Scientist: The target is a carbohydrate porin from the Enterobacter cloacae complex, possibly just one domain of it. Its site combines strands with neighbouring helices and loops.

The target sequence is DCPTEEALIRSKLAGLAGVAGLEFNLMQRTLTVRHELPSLSPVEQALKAIGMQAVRMDQASAEQTTWIARPK

The starting design, a 94-residue minibinder, is SNNPLNVAKILLGAKTMVALAKGQAKKMTPKQIKTVTSNIVGAMGKPSEEVLDQGDDVHDKAEAKIAAGDDDNKDVVKAFMKLLKLAEKELAAQ

This is the structural model for those sequences.
């Protein structure tokens, strides 16, 4: 067991030109990116390259909802 | 700082959520585990019955600890890790 998956994600994203800061928040289900990029495609591609996926919050706001446990 | 930086929020997909949660699980409180469980299952789109059942187990265990004011997270973490492994397996099969 090891937390290398988190370190791999951070290392991959931190190496992208134009990315100045990264914050992961599992409680909000978000990655916050401080950047100078004209688009976030390099970030999305980097995540895809390591087998992950992401959706922009502004693009997905109508479709994104937290699953609520179903009452019996 | 000298340049205007854009701040963007990207919604993490289920695969990324699972990977990050596996690295943090042992340090998480029952309340955090409850919330992150909901986020992971919600991000999966069409989770299987097996994943939903394990999610319910995690939820129930976490709620019991929260209600008791009990900071012992071992049983909750164990159930959570089982959920993460099931979710990871199911997501890999897609």
């Amino acid at each position: 067991d090891c937390p290398t998956e988190e370190a791999l994600i951070r290392s991959k994203l931190a190496g992208l030109a134009g990315v100045a800061g990264l914050e992961f928040n599992l409680m909000q289900r978000t990655l916050t990116v401080r950047h100078e990029l004209p688009s976030l495609s390099p970030v999305e591609q980097a995540l895809k390259a390591i087998g992950m996926q992401a959706v922009r919050m502004d693009q997905a706001s109508a479709e994104q909802t937290t699953w609520i446990a179903r009452p019996k | 700082s000298n340049n205007p930086l854009n701040v963007a929020k990207i919604l993490l997909g289920a695969k990324t959520m699972v990977a990050l949660a596996k690295g943090q699980a042992k340090k998480m409180t029952p309340k955090q585990i409850k919330t992150v469980t909901s986020n992971i299952v919600g991000a999966m789109g069409k989770p299987s019955e097996e994943v939903l059942d394990q999610g319910d187990d995690v939820h129930d265990k976490a709620e019991a600890k929260i209600a008791a004011g009990d900071d012992d997270n071992k049983d909750v973490v164990k159930a959570f890790m089982k959920l993460l492994k099931l979710a990871e397996k199911e997501l890999a099969a897609q």

How do they meet?

Colleague: The structures and binding effects here are all computed, not measured. The binder's strand lies between two target strands, hydrogen bonding to both backbones. Its first helix covers target I9, F24 and L26, while its second and third reach target W67.

Scientist: Each trial swaps binder residues in the best design so far. What does N6->P/K9->M do?

Colleague: It is predicted to be harmful and is dropped. Both strand positions keep their backbone bonds, to target H35 and M57, and methionine adds contact with target T30. Elsewhere, binder L5 leaves target A20 and binder L12 loses a hydrogen bond to target R29. Neither swap can be blamed alone.

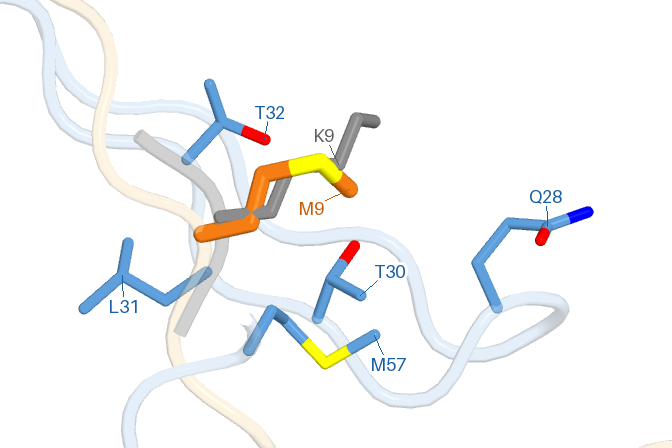
K9->M, with the old side chain gray, the new one orange, and target residues including T30 and M57 blue. The close-ups each come from a single predicted structure, whose polar contacts are dashed; a bond that most other predictions lack is treated as absent in the text.

Scientist: And I10->A/L52->H?

Colleague: The prediction is very harmful, with no reliable placement of the binder. Binder I10 points from the strand toward target L40 and A54, and binder L52, in the third helix, rests against target W67. Shrinking one and making the other polar may remove useful hydrophobic contact.

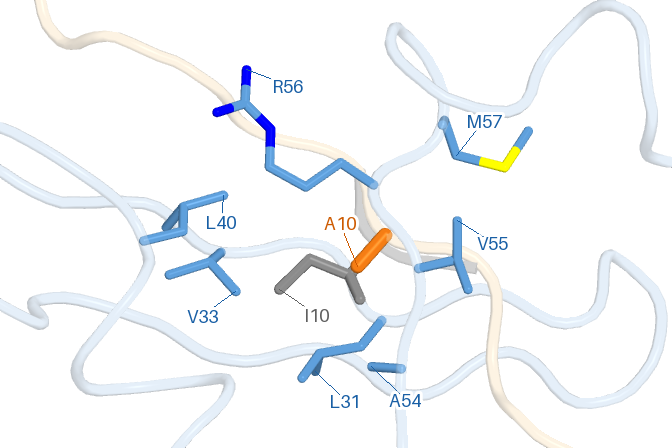
I10->A, with target V33, L40 and A54.

Scientist: What about N6->Q/M17->D?

Colleague: That is predicted to be harmful. Glutamine preserves the bond to target H35. In the first helix, aspartate forms a salt bridge with target R29 but gives up methionine's contact with target L26, and binder N39 loses its hydrogen bond to that leucine. The charge pair may not repay those losses.

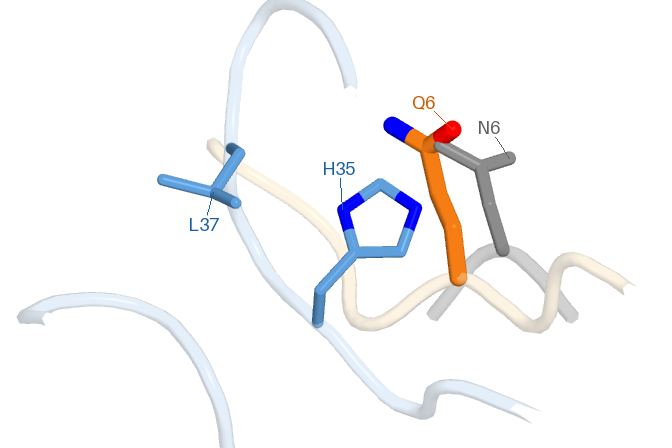
N6->Q beside target H35 and L37.

Scientist: How does K9->F/N39->F fare?

Colleague: It is predicted to be harmless, but without a gain it isn't kept. The ring at 9 adds target T32 to the existing M57 contact. The ring at 39, in the second helix, lies against target M27 and R29 but cannot make asparagine's hydrogen bonds to the backbone of target L26 and M27. Gains and losses may cancel.

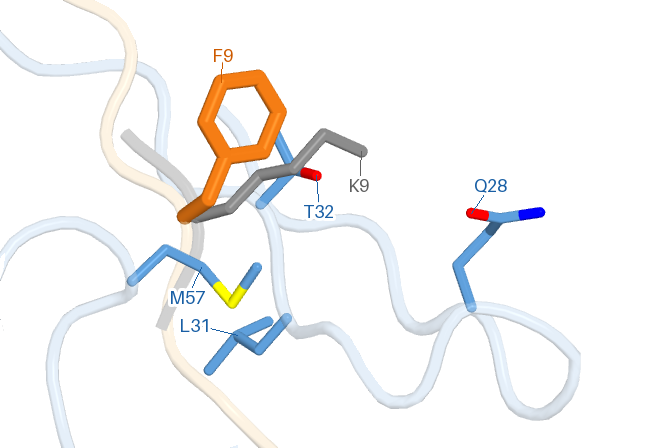
K9->F beside target T32 and M57.

Scientist: What happens with G13->Y/L20->F?

Colleague: The pair is predicted to be very harmful, and no dependable complex emerges. Binder G13, in the loop after the strand, normally bonds to the backbone of target Q53, while binder L20 nestles among target E6, I9, F24 and L26. Both swaps add bulk, so crowding is possible, but the contacts cannot establish it.

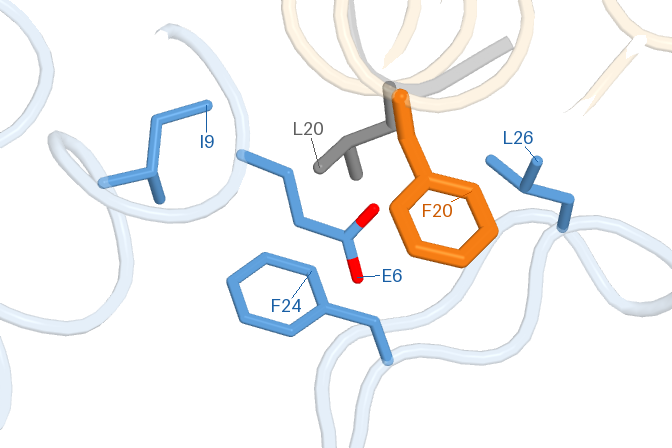
L20->F, with target E6, I9, F24 and L26.

Scientist: And L20->D/A43->G?

Colleague: Also very harmful in the prediction, leaving the binding position uncertain. Aspartate brings a charge to a largely hydrophobic patch, next to the target's negative E6, which is probably costly. Binder A43 only grazes target R29, though glycine could loosen the second helix.

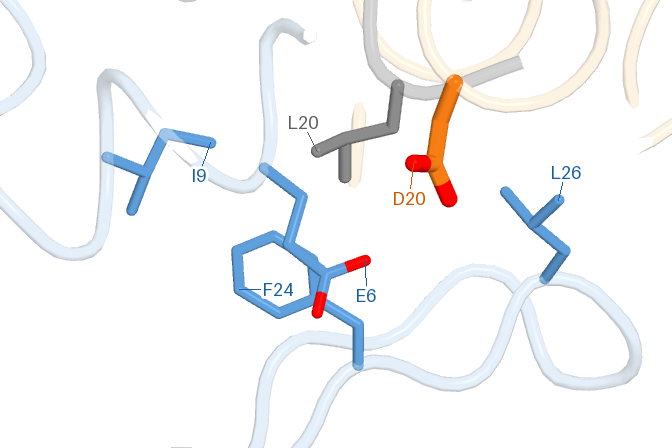
L20->D, with target E6, I9, F24 and L26.

Scientist: What comes of L11->F/Q24->M?

Colleague: It is predicted to be harmful. On the strand, phenylalanine keeps leucine's contacts and adds target T30 and A60. In the first helix, methionine loses glutamine's faint contact with target E6. Binder L5 also leaves target A20, and binder L12 loses a bond to target R29. Touching more residues at one position evidently guarantees nothing.

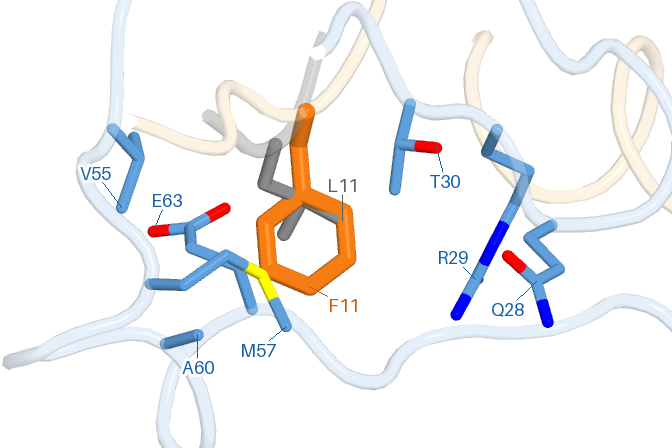
L11->F among target R29, T30, V55, M57 and A60.

Scientist: How about A21->M/T35->V?

Colleague: Predicted harmless, with no advantage to keep. Methionine reaches from the first helix to target L26, and valine, shaped much like threonine, stays against target M27. Binder V36 shifts from target L26 to M27, so contact around this loop seems merely redistributed.

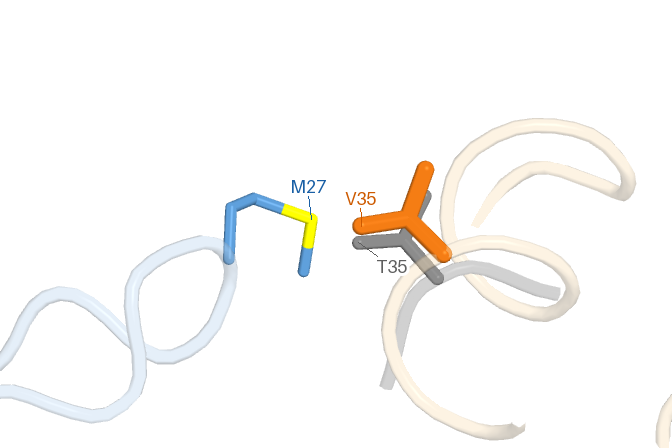
T35->V beside target M27.

Scientist: What does L20->F/E88->G do?

Colleague: It comes out as harmless in the prediction, so the starting design stays. Phenylalanine retains leucine's neighbours and adds target R10. Glycine, in the fourth helix, removes a negative charge near target E5. Position 20 can therefore hold a ring, which suggests the earlier trouble involved G13->Y or that particular combination.

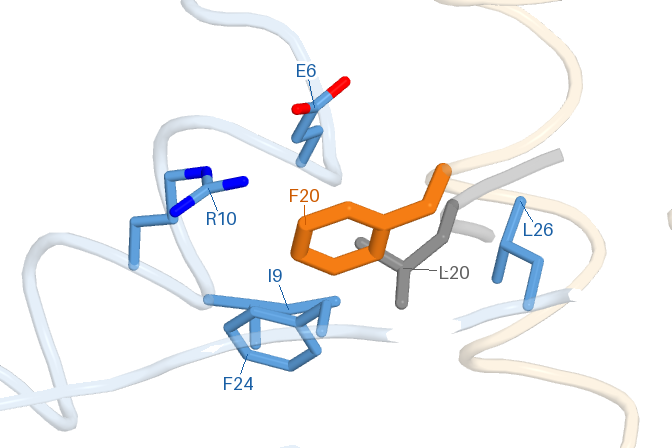
L20->F among target E6, I9, R10, F24 and L26.

Scientist: And I10->V/K22->E?

Colleague: That is predicted to be very harmful, with no trustworthy bound arrangement. Valine shortens the side chain facing target L40 and A54. Binder K22 has no lasting target contact, but reversing its charge could disfavor the first helix's approach to target E5 and E6. Either swap might be responsible.

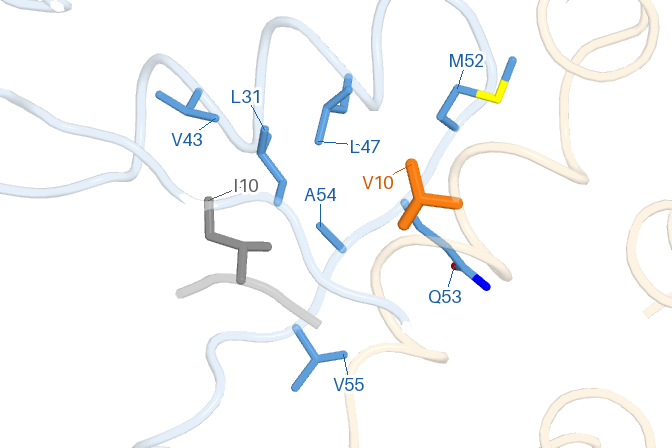
I10->V, with target L31, V43, L47 and A54.

Scientist: What about V41->L/D56->P?

Colleague: The pair is predicted to be harmless, though it isn't carried forward. Neither new residue holds a target contact, and binder positions 41 and 52 both let go of target W67. Proline can also disturb a helix, so the contacts don't explain this tolerance, unless that region contributes little.

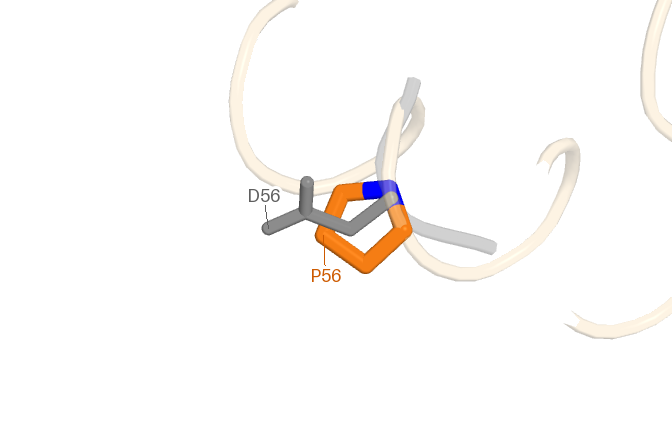
D56->P, with no target residue near enough to draw.

Scientist: How does L11->M/L12->N turn out?

Colleague: Very harmful, by prediction, and the binder has no clear placement. These strand leucines make backbone bonds with target V55 and R29 respectively, and binder L12 also leans on target T30. Asparagine is polar and less suited to strands, so it might unsettle the pairing, although methionine's share is unknown.

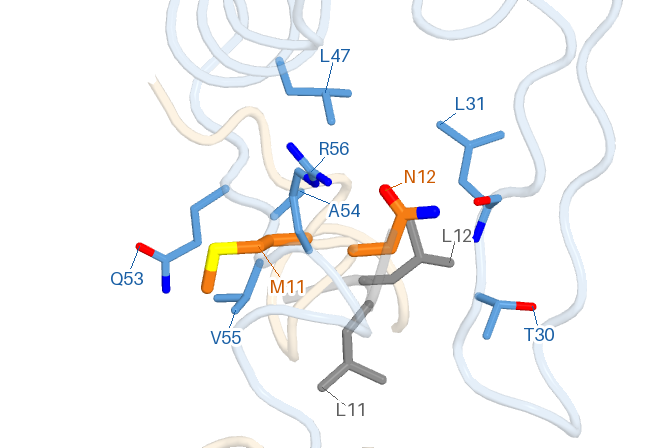
L11->M/L12->N, with target T30, L31, A54 and V55.

Scientist: And L5->Y/G13->H?

Colleague: These loop swaps are predicted to be harmless, leaving the best design so far unchanged. Tyrosine meets target A20, H35 and E36, as leucine does. Histidine lies against target M52 and Q53 and still bonds to the latter's backbone, so position 13 apparently does not require glycine.

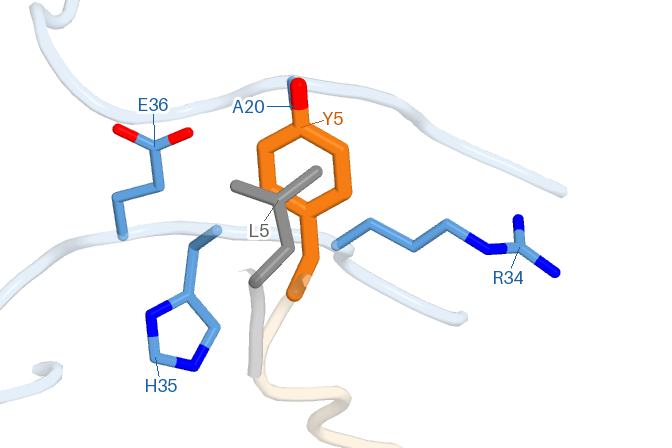
L5->Y beside target A20, H35 and E36.

Scientist: What happens with I10->F/N39->Q?

Colleague: It is predicted to be helpful and becomes the best design so far. Phenylalanine keeps the backbone bond to target L31 and reaches a broad pocket including target L31, V33, V43, L47 and A54. Glutamine still bonds to the backbone of target M27, though not L26. Binder A14 and K15 gain bonds to target Q53. Filling the hydrophobic pocket is a plausible explanation, but the swaps come together.

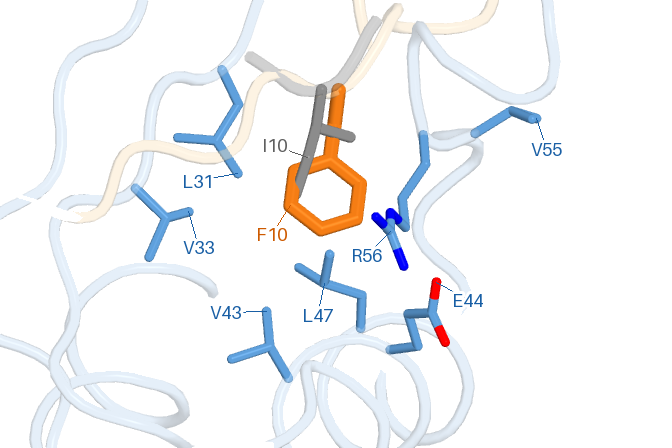
I10->F among target L31, V33, V43 and L47.

Scientist: From that design, what does L11->Y/V41->F do?

Colleague: It is predicted to be harmless and is not adopted. Tyrosine keeps the backbone bond to target V55 while trading target R29 and Q64 for T30, M57, A60 and T65. Phenylalanine stays on target W67, but binder S38 and D56 lose hydrogen bonds to target W67 and R70, perhaps offsetting any gain.

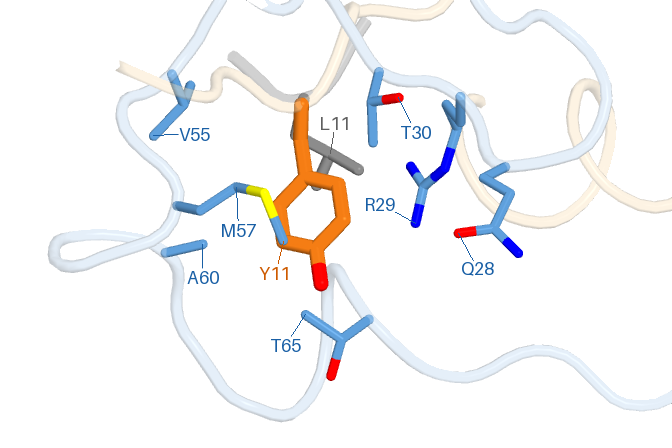
L11->Y among target T30, V55, M57, A60 and T65.

Scientist: How about T16->F/Q24->N?

Colleague: The prediction is helpful, and both swaps join the best design so far. Threonine touches target M52 and bonds to Q53, whereas phenylalanine spans target I9, F24, L47, M52 and A54, a nonpolar surface suited to a ring. Asparagine stays beside target L26 and adds a hydrogen bond to target E6. Binder K22 gains a salt bridge with target E5, while binder F10 loses target E44 and L47. Both swaps may contribute.

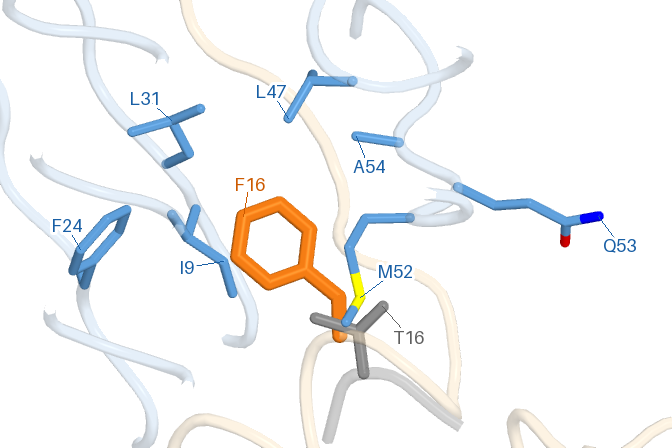
T16->F among target I9, F24, L47, M52 and A54.

Scientist: And F10->I/L12->I?

Colleague: That is predicted to be very harmful and is discarded. The backbone bonds survive, but position 10 loses target V33, V43 and R56, and position 12 loses target T30 and L31. Binder F16 also slips off target A54. This suggests that strand pairing needs well-fitted side chains too, although neither swap is isolated.

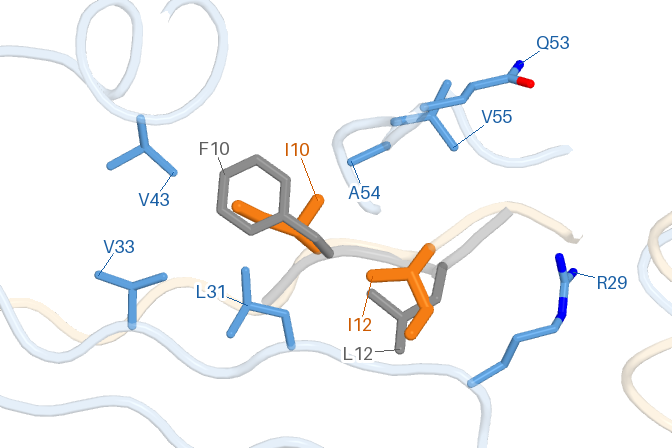
F10->I/L12->I, with target R29, L31, V33 and V43.

Scientist: Which design is best overall?

Colleague: The one carrying I10->F/T16->F/Q24->N/N39->Q. It is predicted to be far better than the start, and its interface is modelled with confidence.

Its sequence is SNNPLNVAKFLLGAKFMVALAKGNAKKMTPKQIKTVTSQIVGAMGKPSEEVLDQGDDVHDKAEAKIAAGDDDNKDVVKAFMKLLKLAEKELAAQ

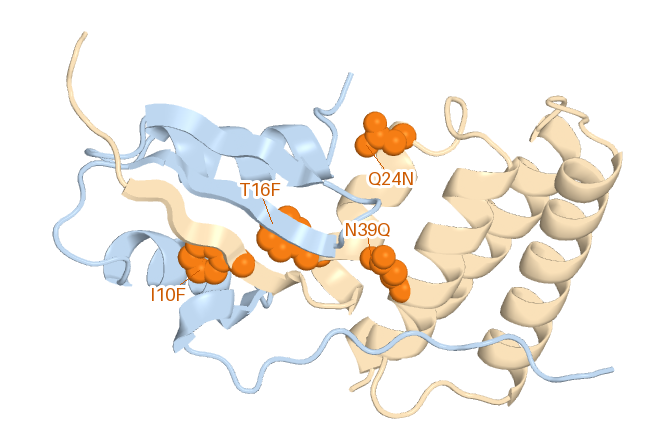
The whole final complex, with the target pale blue, the binder pale orange and the changed side chains as orange spheres.

Scientist: So what does this target want from a binder?

Colleague: The predictions favor a strand, binder positions 6 to 12, paired with the target's backbone on both sides. They favor phenylalanine at binder 10 and 16, facing the hydrophobic surface around target L31, V43, F24 and L47, with leucine retained at binder 12. In the first helix, methionine at 17 and leucine or phenylalanine at 20 cover target L26. Amides at binder 24 and 39 supply hydrogen bonds, though their separate value is unknown. At the rim, binder K22 pairs with target E5, and the acidic third helix meets target R70 and K72.

The predictions argue against smaller side chains at binder 10, replacing the leucine at 12, and aspartate at 17 or 20, with the caution that each was tried alongside another swap. Added bulk at binder 5, 21 or 41 appears tolerated but brings no predicted gain. Large hydrophobic side chains seem best placed where the target has a nonpolar pocket to receive them.